Researcher: The target is the LPS-assembly lipoprotein LptE, from the Nitrospinae/Tectomicrobia group, and the design is a 94-residue minibinder.

Target: MNTFPISIRTLRSRAWRAALAAILMANLGCGYSLEGTRRPASLSGARTINISIFRDETGEPNLGFLMAQSVRNRFLNDGRLLVVNAENADISLYAVVQGYRLDPIGFSRSDLVQRYRVLINTSIRLRDLRSGKQILNQNIATDSEFDLVNAVAGSASNRDATNKKAADFFAEELLSLILEGF

Starting binder: DEMLERWLDRKGISRRAQRRLKRDLERAYRRFLREARKGKESLEDLLNMAHEDYYRAFKRLLGGHMSSDDKFFFLEWMALKAKELIREYKRIMS

In silico complex, binder last:
């Protein structure tokens, strides 16, 4: 029988659970920016945002529409800024989708699934309509990776689903930049 | 093959260029089989070698400029081609 009060296996199990809890706590906290990255002064008092249609310079069908729609939906679901038409808005977002590139990557892992990447370059401007000042003028490059799960050739469904997911990823990045990058 | 021929016809690719592409694709397929028979490469490495060879053949056909439509066609075509390559690999290794 054990003559010692603590076994090595028991001590490692408690240490592992404590390490896992600390990792989970750190991950839960990663959603907040540190105090040095907050920008409440540049958005000071803003409660409403207008999201203009996106100008699309890429030639990819419907991409500008999908991106604007994803951004609008993301702000609506977030709720910190009310999405309104321009006449009622405190701030206005204007964007130009400047580049779209699809890159085949190849096959990865033993599951042998075809992979590809979508890169989107977008110029965004955020203007305070109350003061006329430009709050943000920045280029965003987003990179989204996908597995090709539907092998039906000639179907538009994979392309449409890809662009929708890439637009959603862009919208998440943009929301974070505007509201949480501060 | 019917998928590829329809796509080539829709793009207006000449019959001479279509024959050049088919020779390039056949060369890539023979290379895949040769390297598989040597038994020194993993299936993943062989598939990525073939992917690179096939993609280069498509780029060469199109003058080095592939649109997003062309790249999506390649992805879908390559996924179906990969099923064929995997079957051949398993036959060789059995």
């Amino acid at each position: 029988m054990n003559t010692f009060p603590i076994s090595i296996r028991t001590l490692r199990s408690r240490a592992w659970r404590a390490a896992l809890a600390a990792i989970l706590m750190a991950n839960l906290g990663c959603g907040y920016s540190l105090e040095g990255t907050r920008r409440p002064a540049s958005l000071s008092g803003a409660r409403t945002i207008n999201i203009s249609i996106f100008r699309d310079e890429t030639g990819e069908p419907n991409l500008g529409f999908l991106m604007a729609q994803s951004v609008r939906n993301r702000f609506l679901n977030d709720g910190r800024l009310l999405v309104v038409n321009a006449e009622n808005a405190d701030i206005s977002l204007y964007a130009v989708v400047q580049g779209y590139r699809l890159d085949p990557i190849g096959f990865s892992r033993s599951d042998l699934v075809q992979r590809y990447r979508v890169l989107i370059n977008t110029s965004i401007r955020l203007r305070d309509l109350r003061s006329g000042k430009q709050i943000l003028n920045q280029n965003i490059a987003t990179d989204s990776e996908f597995d090709l799960v539907n092998a039906v050739a000639g179907s538009a469904s994979n392309r449409d689903a890809t662009n929708k997911k890439a637009a959603d990823f862009f919208a998440e990045e943009l929301l974070s930049l505007i509201l949480e990058g501060f | 093959d019917e998928m590829l021929e329809r796509w080539l016809d829709r793009k207006g690719i000449s019959r001479r260029a279509q024959r050049r592409l088919k020779r390039d694709l056949e060369r890539a397929y023979r290379r895949f089989l040769r390297e598989a028979r040597k038994g020194k490469e993993s299936l993943e490495d062989l598939l990525n070698m073939a992917h690179e060879d096939y993609y280069r053949a498509f780029k060469r056909l199109l003058g080095g400029h592939m649109s997003s439509d062309d790249k999506f066609f390649f992805l879908e075509w390559m996924a179906l081609k990969a099923k064929e390559l995997i079957r051949e690999y398993k036959r060789i290794m059995s």

Where is the site?

Modeller: Binder helices 3 and 4 lie against target strand residues L102, P104 and Y116, the loop around F107, and the helix carrying N158 and R159. All structures and binding effects here are computed, not measured.

Researcher: In the first trial, does D69N bind more tightly than the starting design, our incumbent?

Modeller: No, about as tightly, by prediction. In binder helix 4, the salt bridge to target R159 becomes a hydrogen bond, so the charge seems dispensable.

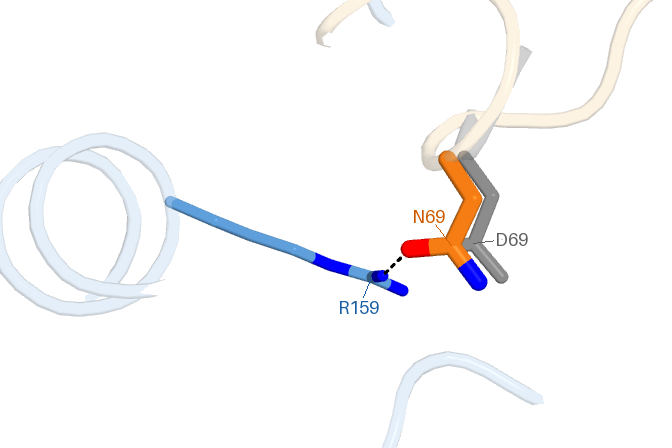
D69N beside target R159, with the old side chain gray, the new one orange and target residues blue. Throughout, dashed lines are the polar contacts of just the one model drawn; the text counts only contacts that most of the models share.

Researcher: Describe the binding consequence of L80Y/I86W.

Modeller: None, as modelled. On helix 4, L80 only grazes target A151, and tyrosine finds no lasting partner. W86 settles against target L112, but binder L43 and L47 lose it, so the tryptophan may merely exchange one contact for others.

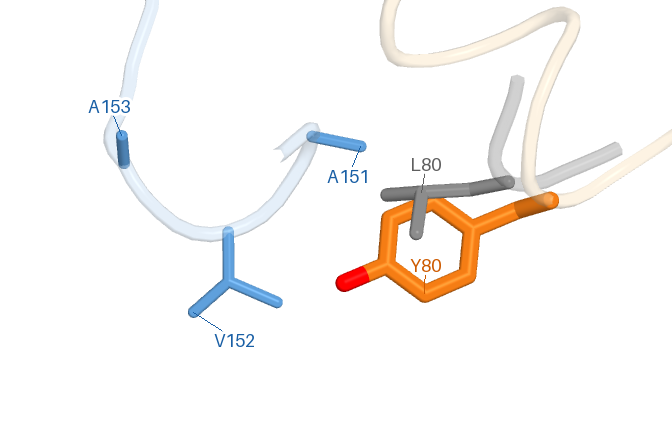
L80Y near target A151, V152 and A153.

Researcher: Should I prioritize N48F?

Modeller: No, predicted binding falls. N48, on helix 3, rests against target F107 and hydrogen-bonds to its backbone. Phenylalanine cannot make that bond and touches target G106 instead, while binder E76 loses its bond to target N158. The amide probably helps position the helix.

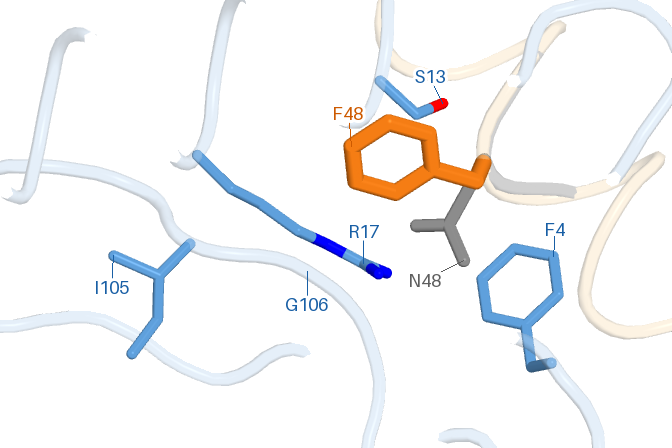
N48F near target I105 and G106, with the old binder laid onto the new pose.

Researcher: Does F72L/E76D bind less well than the incumbent?

Modeller: Yes, far less well in the prediction, which finds no reliable placement for the binder. On helix 4, F72 nestles among target L102, Y116, R159 and T162, and E76 hydrogen-bonds to target N158. Both replacements are smaller and may fall short, but their effects cannot be separated.

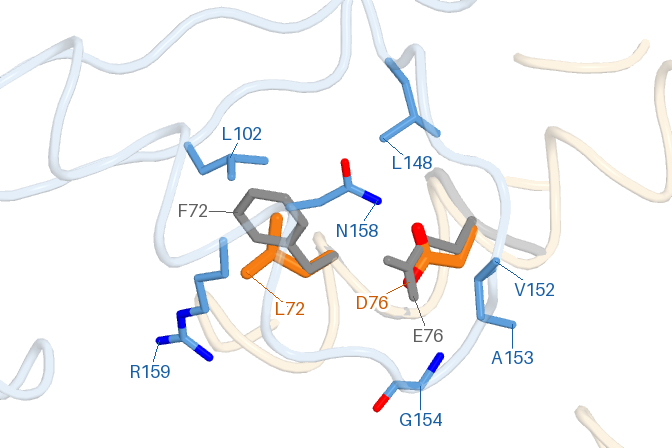
F72L/E76D near target L102, N158 and R159, with the variant laid onto the earlier pose.

Researcher: My colleague thinks E44R/H51F binds more poorly than the incumbent. Is that true?

Modeller: No, it is predicted to bind more strongly and becomes the incumbent. On helix 3, E44 bonded to the backbone of target R109, whereas arginine lies along target F107, S108 and L112. F51 gives up histidine's hydrogen bond to target Q114, keeps P104, G106 and F107, and adds I105. Nonpolar packing may suit this stretch, though neither substitution can be credited alone.

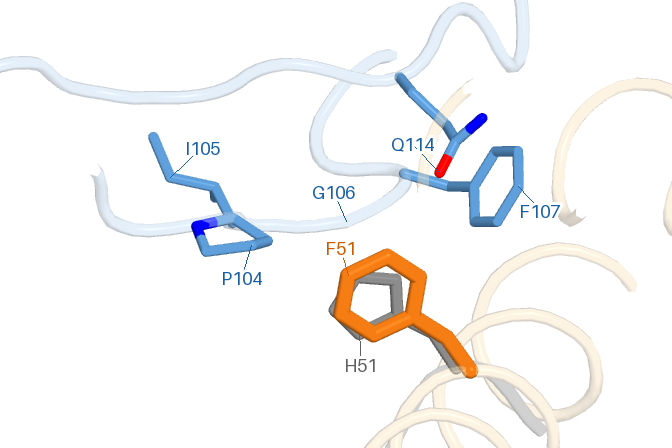
H51F against target P104, I105, G106, F107 and Q114.

Researcher: Assume K71F were introduced. Is binding predicted to drop?

Modeller: No, it is predicted to rise, so the incumbent now carries E44R/H51F/K71F. The lysine on helix 4 touched target L102 and P104 and bonded to the L102 backbone. Phenylalanine forfeits that bond but also reaches target D103 and Y116. A flat ring probably covers this largely nonpolar surface better.

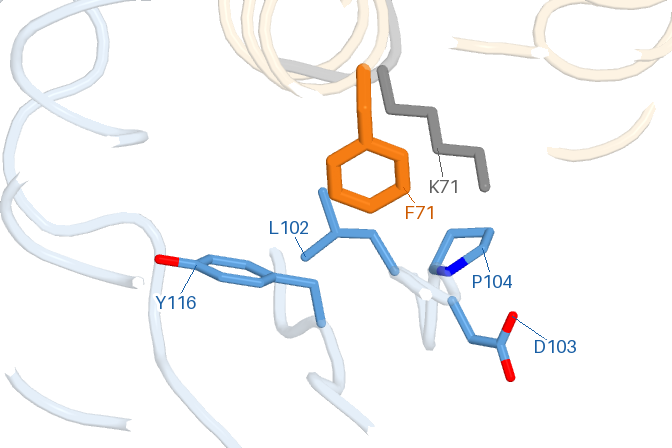
K71F against target L102, D103, P104 and Y116.

Researcher: Does D69L bind more tightly than that incumbent?

Modeller: No, about as tightly in the model, so it is not kept. Leucine exchanges the salt bridge with target R159 for contact with S155 and A156. Apparently this position need not even be polar.

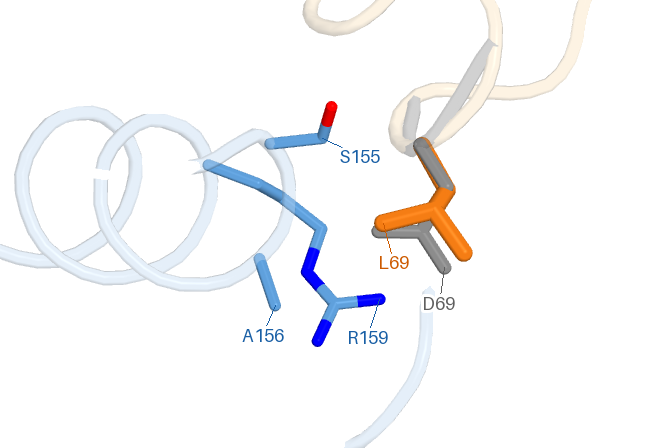
D69L beside target S155, A156 and R159.

Researcher: What does F71L/E76Q do to binding?

Modeller: Decline, and a large predicted one. L71 keeps target L102 and P104 but misses D103 and Y116. In the incumbent, E76 bonds to target N158 and the backbone of G154 and S155, while glutamine bonds to the A151 backbone instead. Either loss could matter.

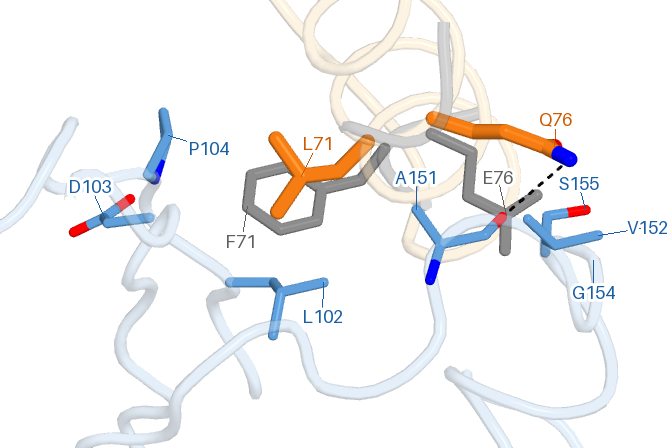
F71L/E76Q near target L102, P104, A151, G154 and S155.

Researcher: Should I prioritize F71L alone?

Modeller: No, computed binding falls. Leucine again misses target D103 and Y116, which supports the value of the ring. The drop is smaller than for the pair, suggesting that E76Q added a cost, perhaps because a carboxylate better accepts hydrogen bonds there.

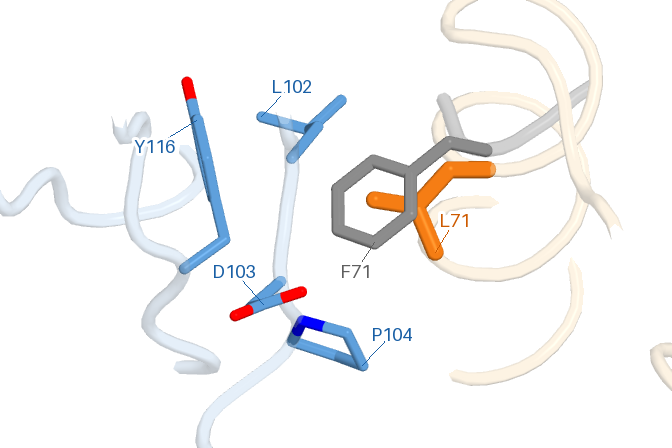
F71L beside target L102, D103, P104 and Y116.

Researcher: Does S68H bind less well than the incumbent?

Modeller: Yes, less well, by prediction. S68, on helix 4, hydrogen-bonds to target E60 and touches R159. Histidine keeps both and adds target Y100 and L102, so the contacts do not explain the decline. Crowding is one possibility.

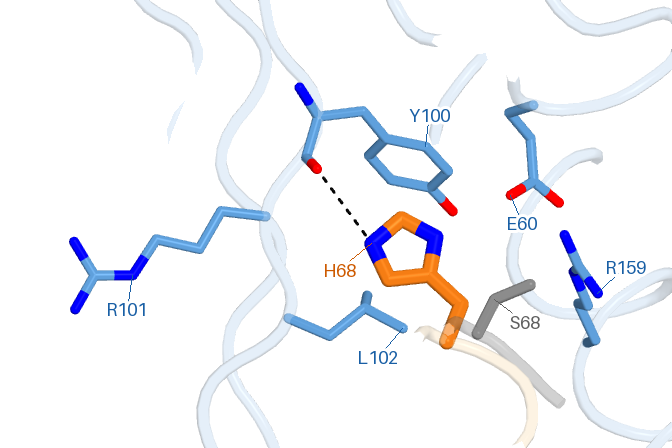
S68H among target E60, Y100, L102 and R159.

Researcher: Is my colleague right that D69S binds more poorly?

Modeller: No, predicted binding is comparable. Serine makes a hydrogen bond to target R159 in place of the salt bridge, consistent with a tolerant position.

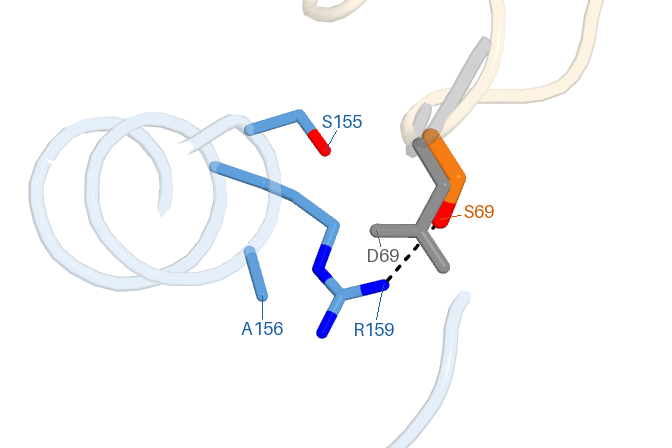
D69S beside target S155, A156 and R159.

Researcher: Suppose F73R were introduced. Would binding drop?

Modeller: No, it is predicted to stay level. F73, on helix 4, only brushes target S155. Arginine makes fuller contact there, while binder E76 loses its bond to target N158, and the two may offset each other.

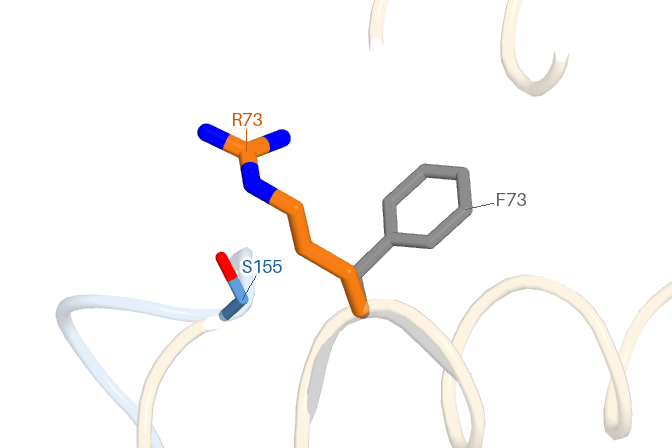
F73R beside target S155.

Researcher: Does R44Q/S68K bind more tightly than the incumbent?

Modeller: No, far less tightly as modelled, with no dependable bound arrangement. The pair removes the arginine lying on target F107 and L112, and puts a long lysine where serine fitted between target E60 and R159. Lysine might crowd that spot or repel R159, but neither substitution is isolated.

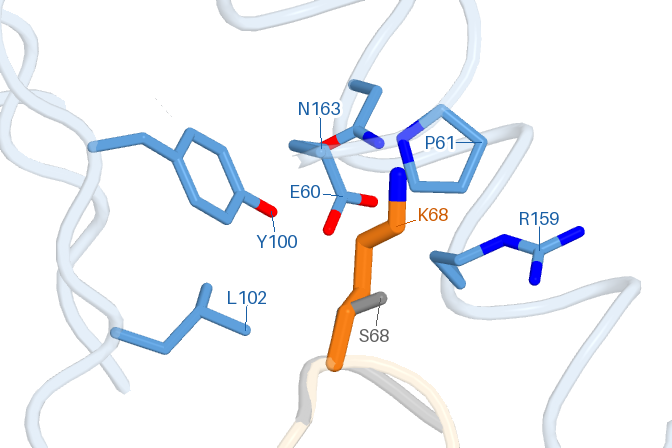
S68K near target E60, Y100, L102 and R159, with the variant laid onto the earlier pose.

Researcher: Give me a verdict on the effect of D69N/M78Y.

Modeller: Decline, predicted to be steep. N69 again hydrogen-bonds to target R159. M78, on helix 4, touches target F107 and Q114, but tyrosine keeps only F107, and binder F51 loses target G106. D69N was neutral in the starting design, so the bulky tyrosine is the likelier cause, though it was not tried alone.

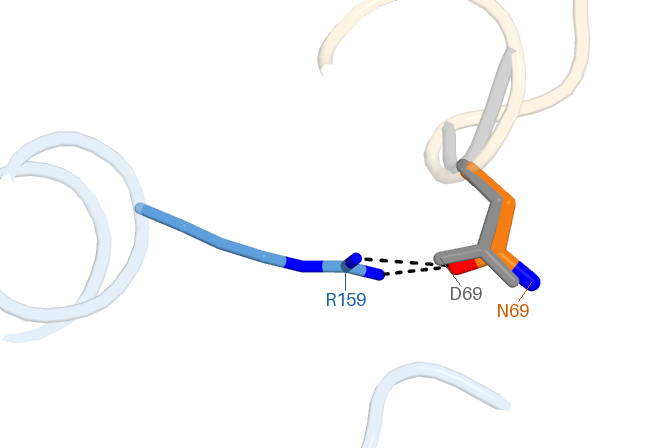
D69N beside target R159, with the old binder laid onto the new pose.

Researcher: Is S68N worth prioritizing?

Modeller: No, expected binding falls. Asparagine keeps the bond to target E60 and gains Y100 and L102, but loses R159. Together with histidine, this suggests that the position prefers a small side chain.

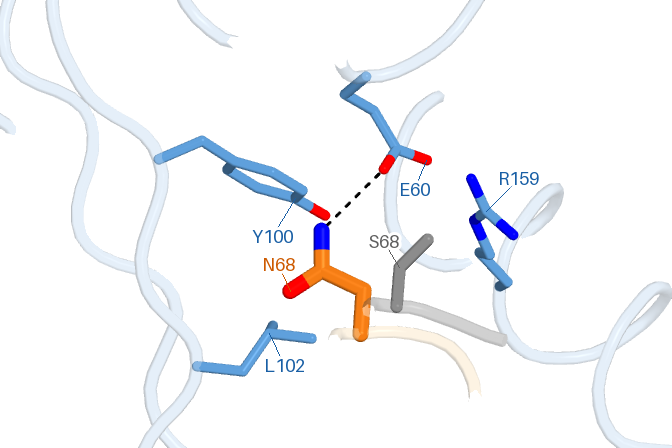
S68N among target E60, Y100, L102 and R159.

Researcher: Does R44Y/F71M bind less well than the incumbent?

Modeller: Yes, less well in the prediction. Y44 keeps target L112 but trades F107 for S108 and R109. M71, like leucine, misses target D103 and Y116. That could account for the decline, but the shares are unknown.

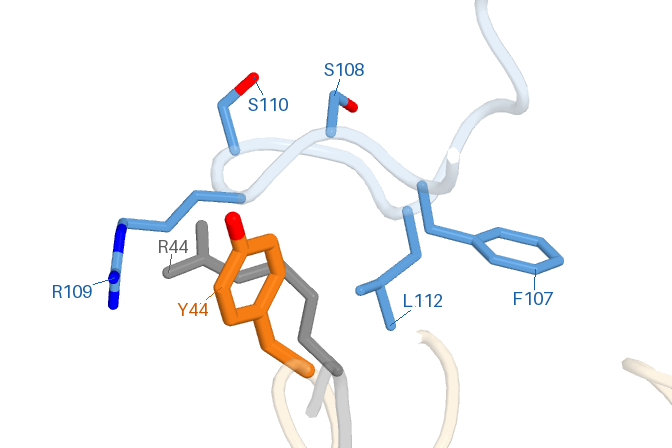
R44Y near target F107, S108, R109 and L112.

Researcher: My colleague thinks F71W binds more poorly. Your opinion?

Modeller: The prediction agrees, and by a wide margin. Tryptophan touches the same target residues as phenylalanine, L102, D103, P104 and Y116, while binder F51 loses target G106. Those contacts hardly explain so large a fall, though the bigger ring may push neighbouring packing out of place.

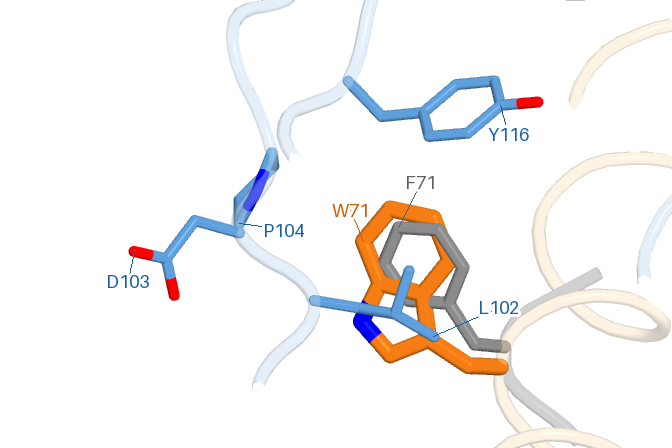
F71W against target L102, D103, P104 and Y116.

Researcher: Which design is best overall?

Modeller: The one carrying E44R/H51F/K71F. It is predicted to bind far better than the start, with a confidently modelled interface.

Final binder: DEMLERWLDRKGISRRAQRRLKRDLERAYRRFLREARKGKESLRDLLNMAFEDYYRAFKRLLGGHMSSDDFFFFLEWMALKAKELIREYKRIMS

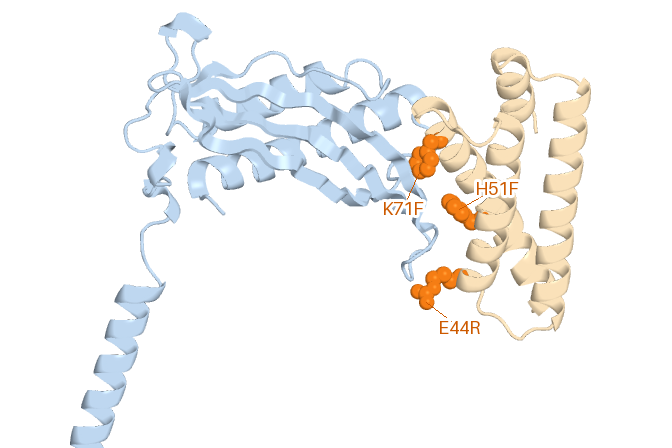
The final complex, with the target pale blue, the binder pale orange and the substituted side chains as orange spheres.

Researcher: What does this target want from a binder?

Modeller: The predictions favor nonpolar cover over target L102, P104, F107 and Y116. The clearest preference is phenylalanine at binder position 71, where lysine, leucine and tryptophan all fare worse. Binder F72, L75 and M78 continue that surface, and R44 and F51, supported as a pair, lie along the stretch around target F107.

Around this core, the predictions favor binder N48 for its bond to the target backbone, a small serine at 68 facing target E60, and probably glutamate at 76 facing target G154, S155 and N158. Binder position 69 tolerates varied side chains, and the substitutions tried at 73, 80 and 86 bring no predicted gain. They argue against enlarging 68, putting a ring at 48 and, less certainly, shrinking 72 or putting tyrosine at 78.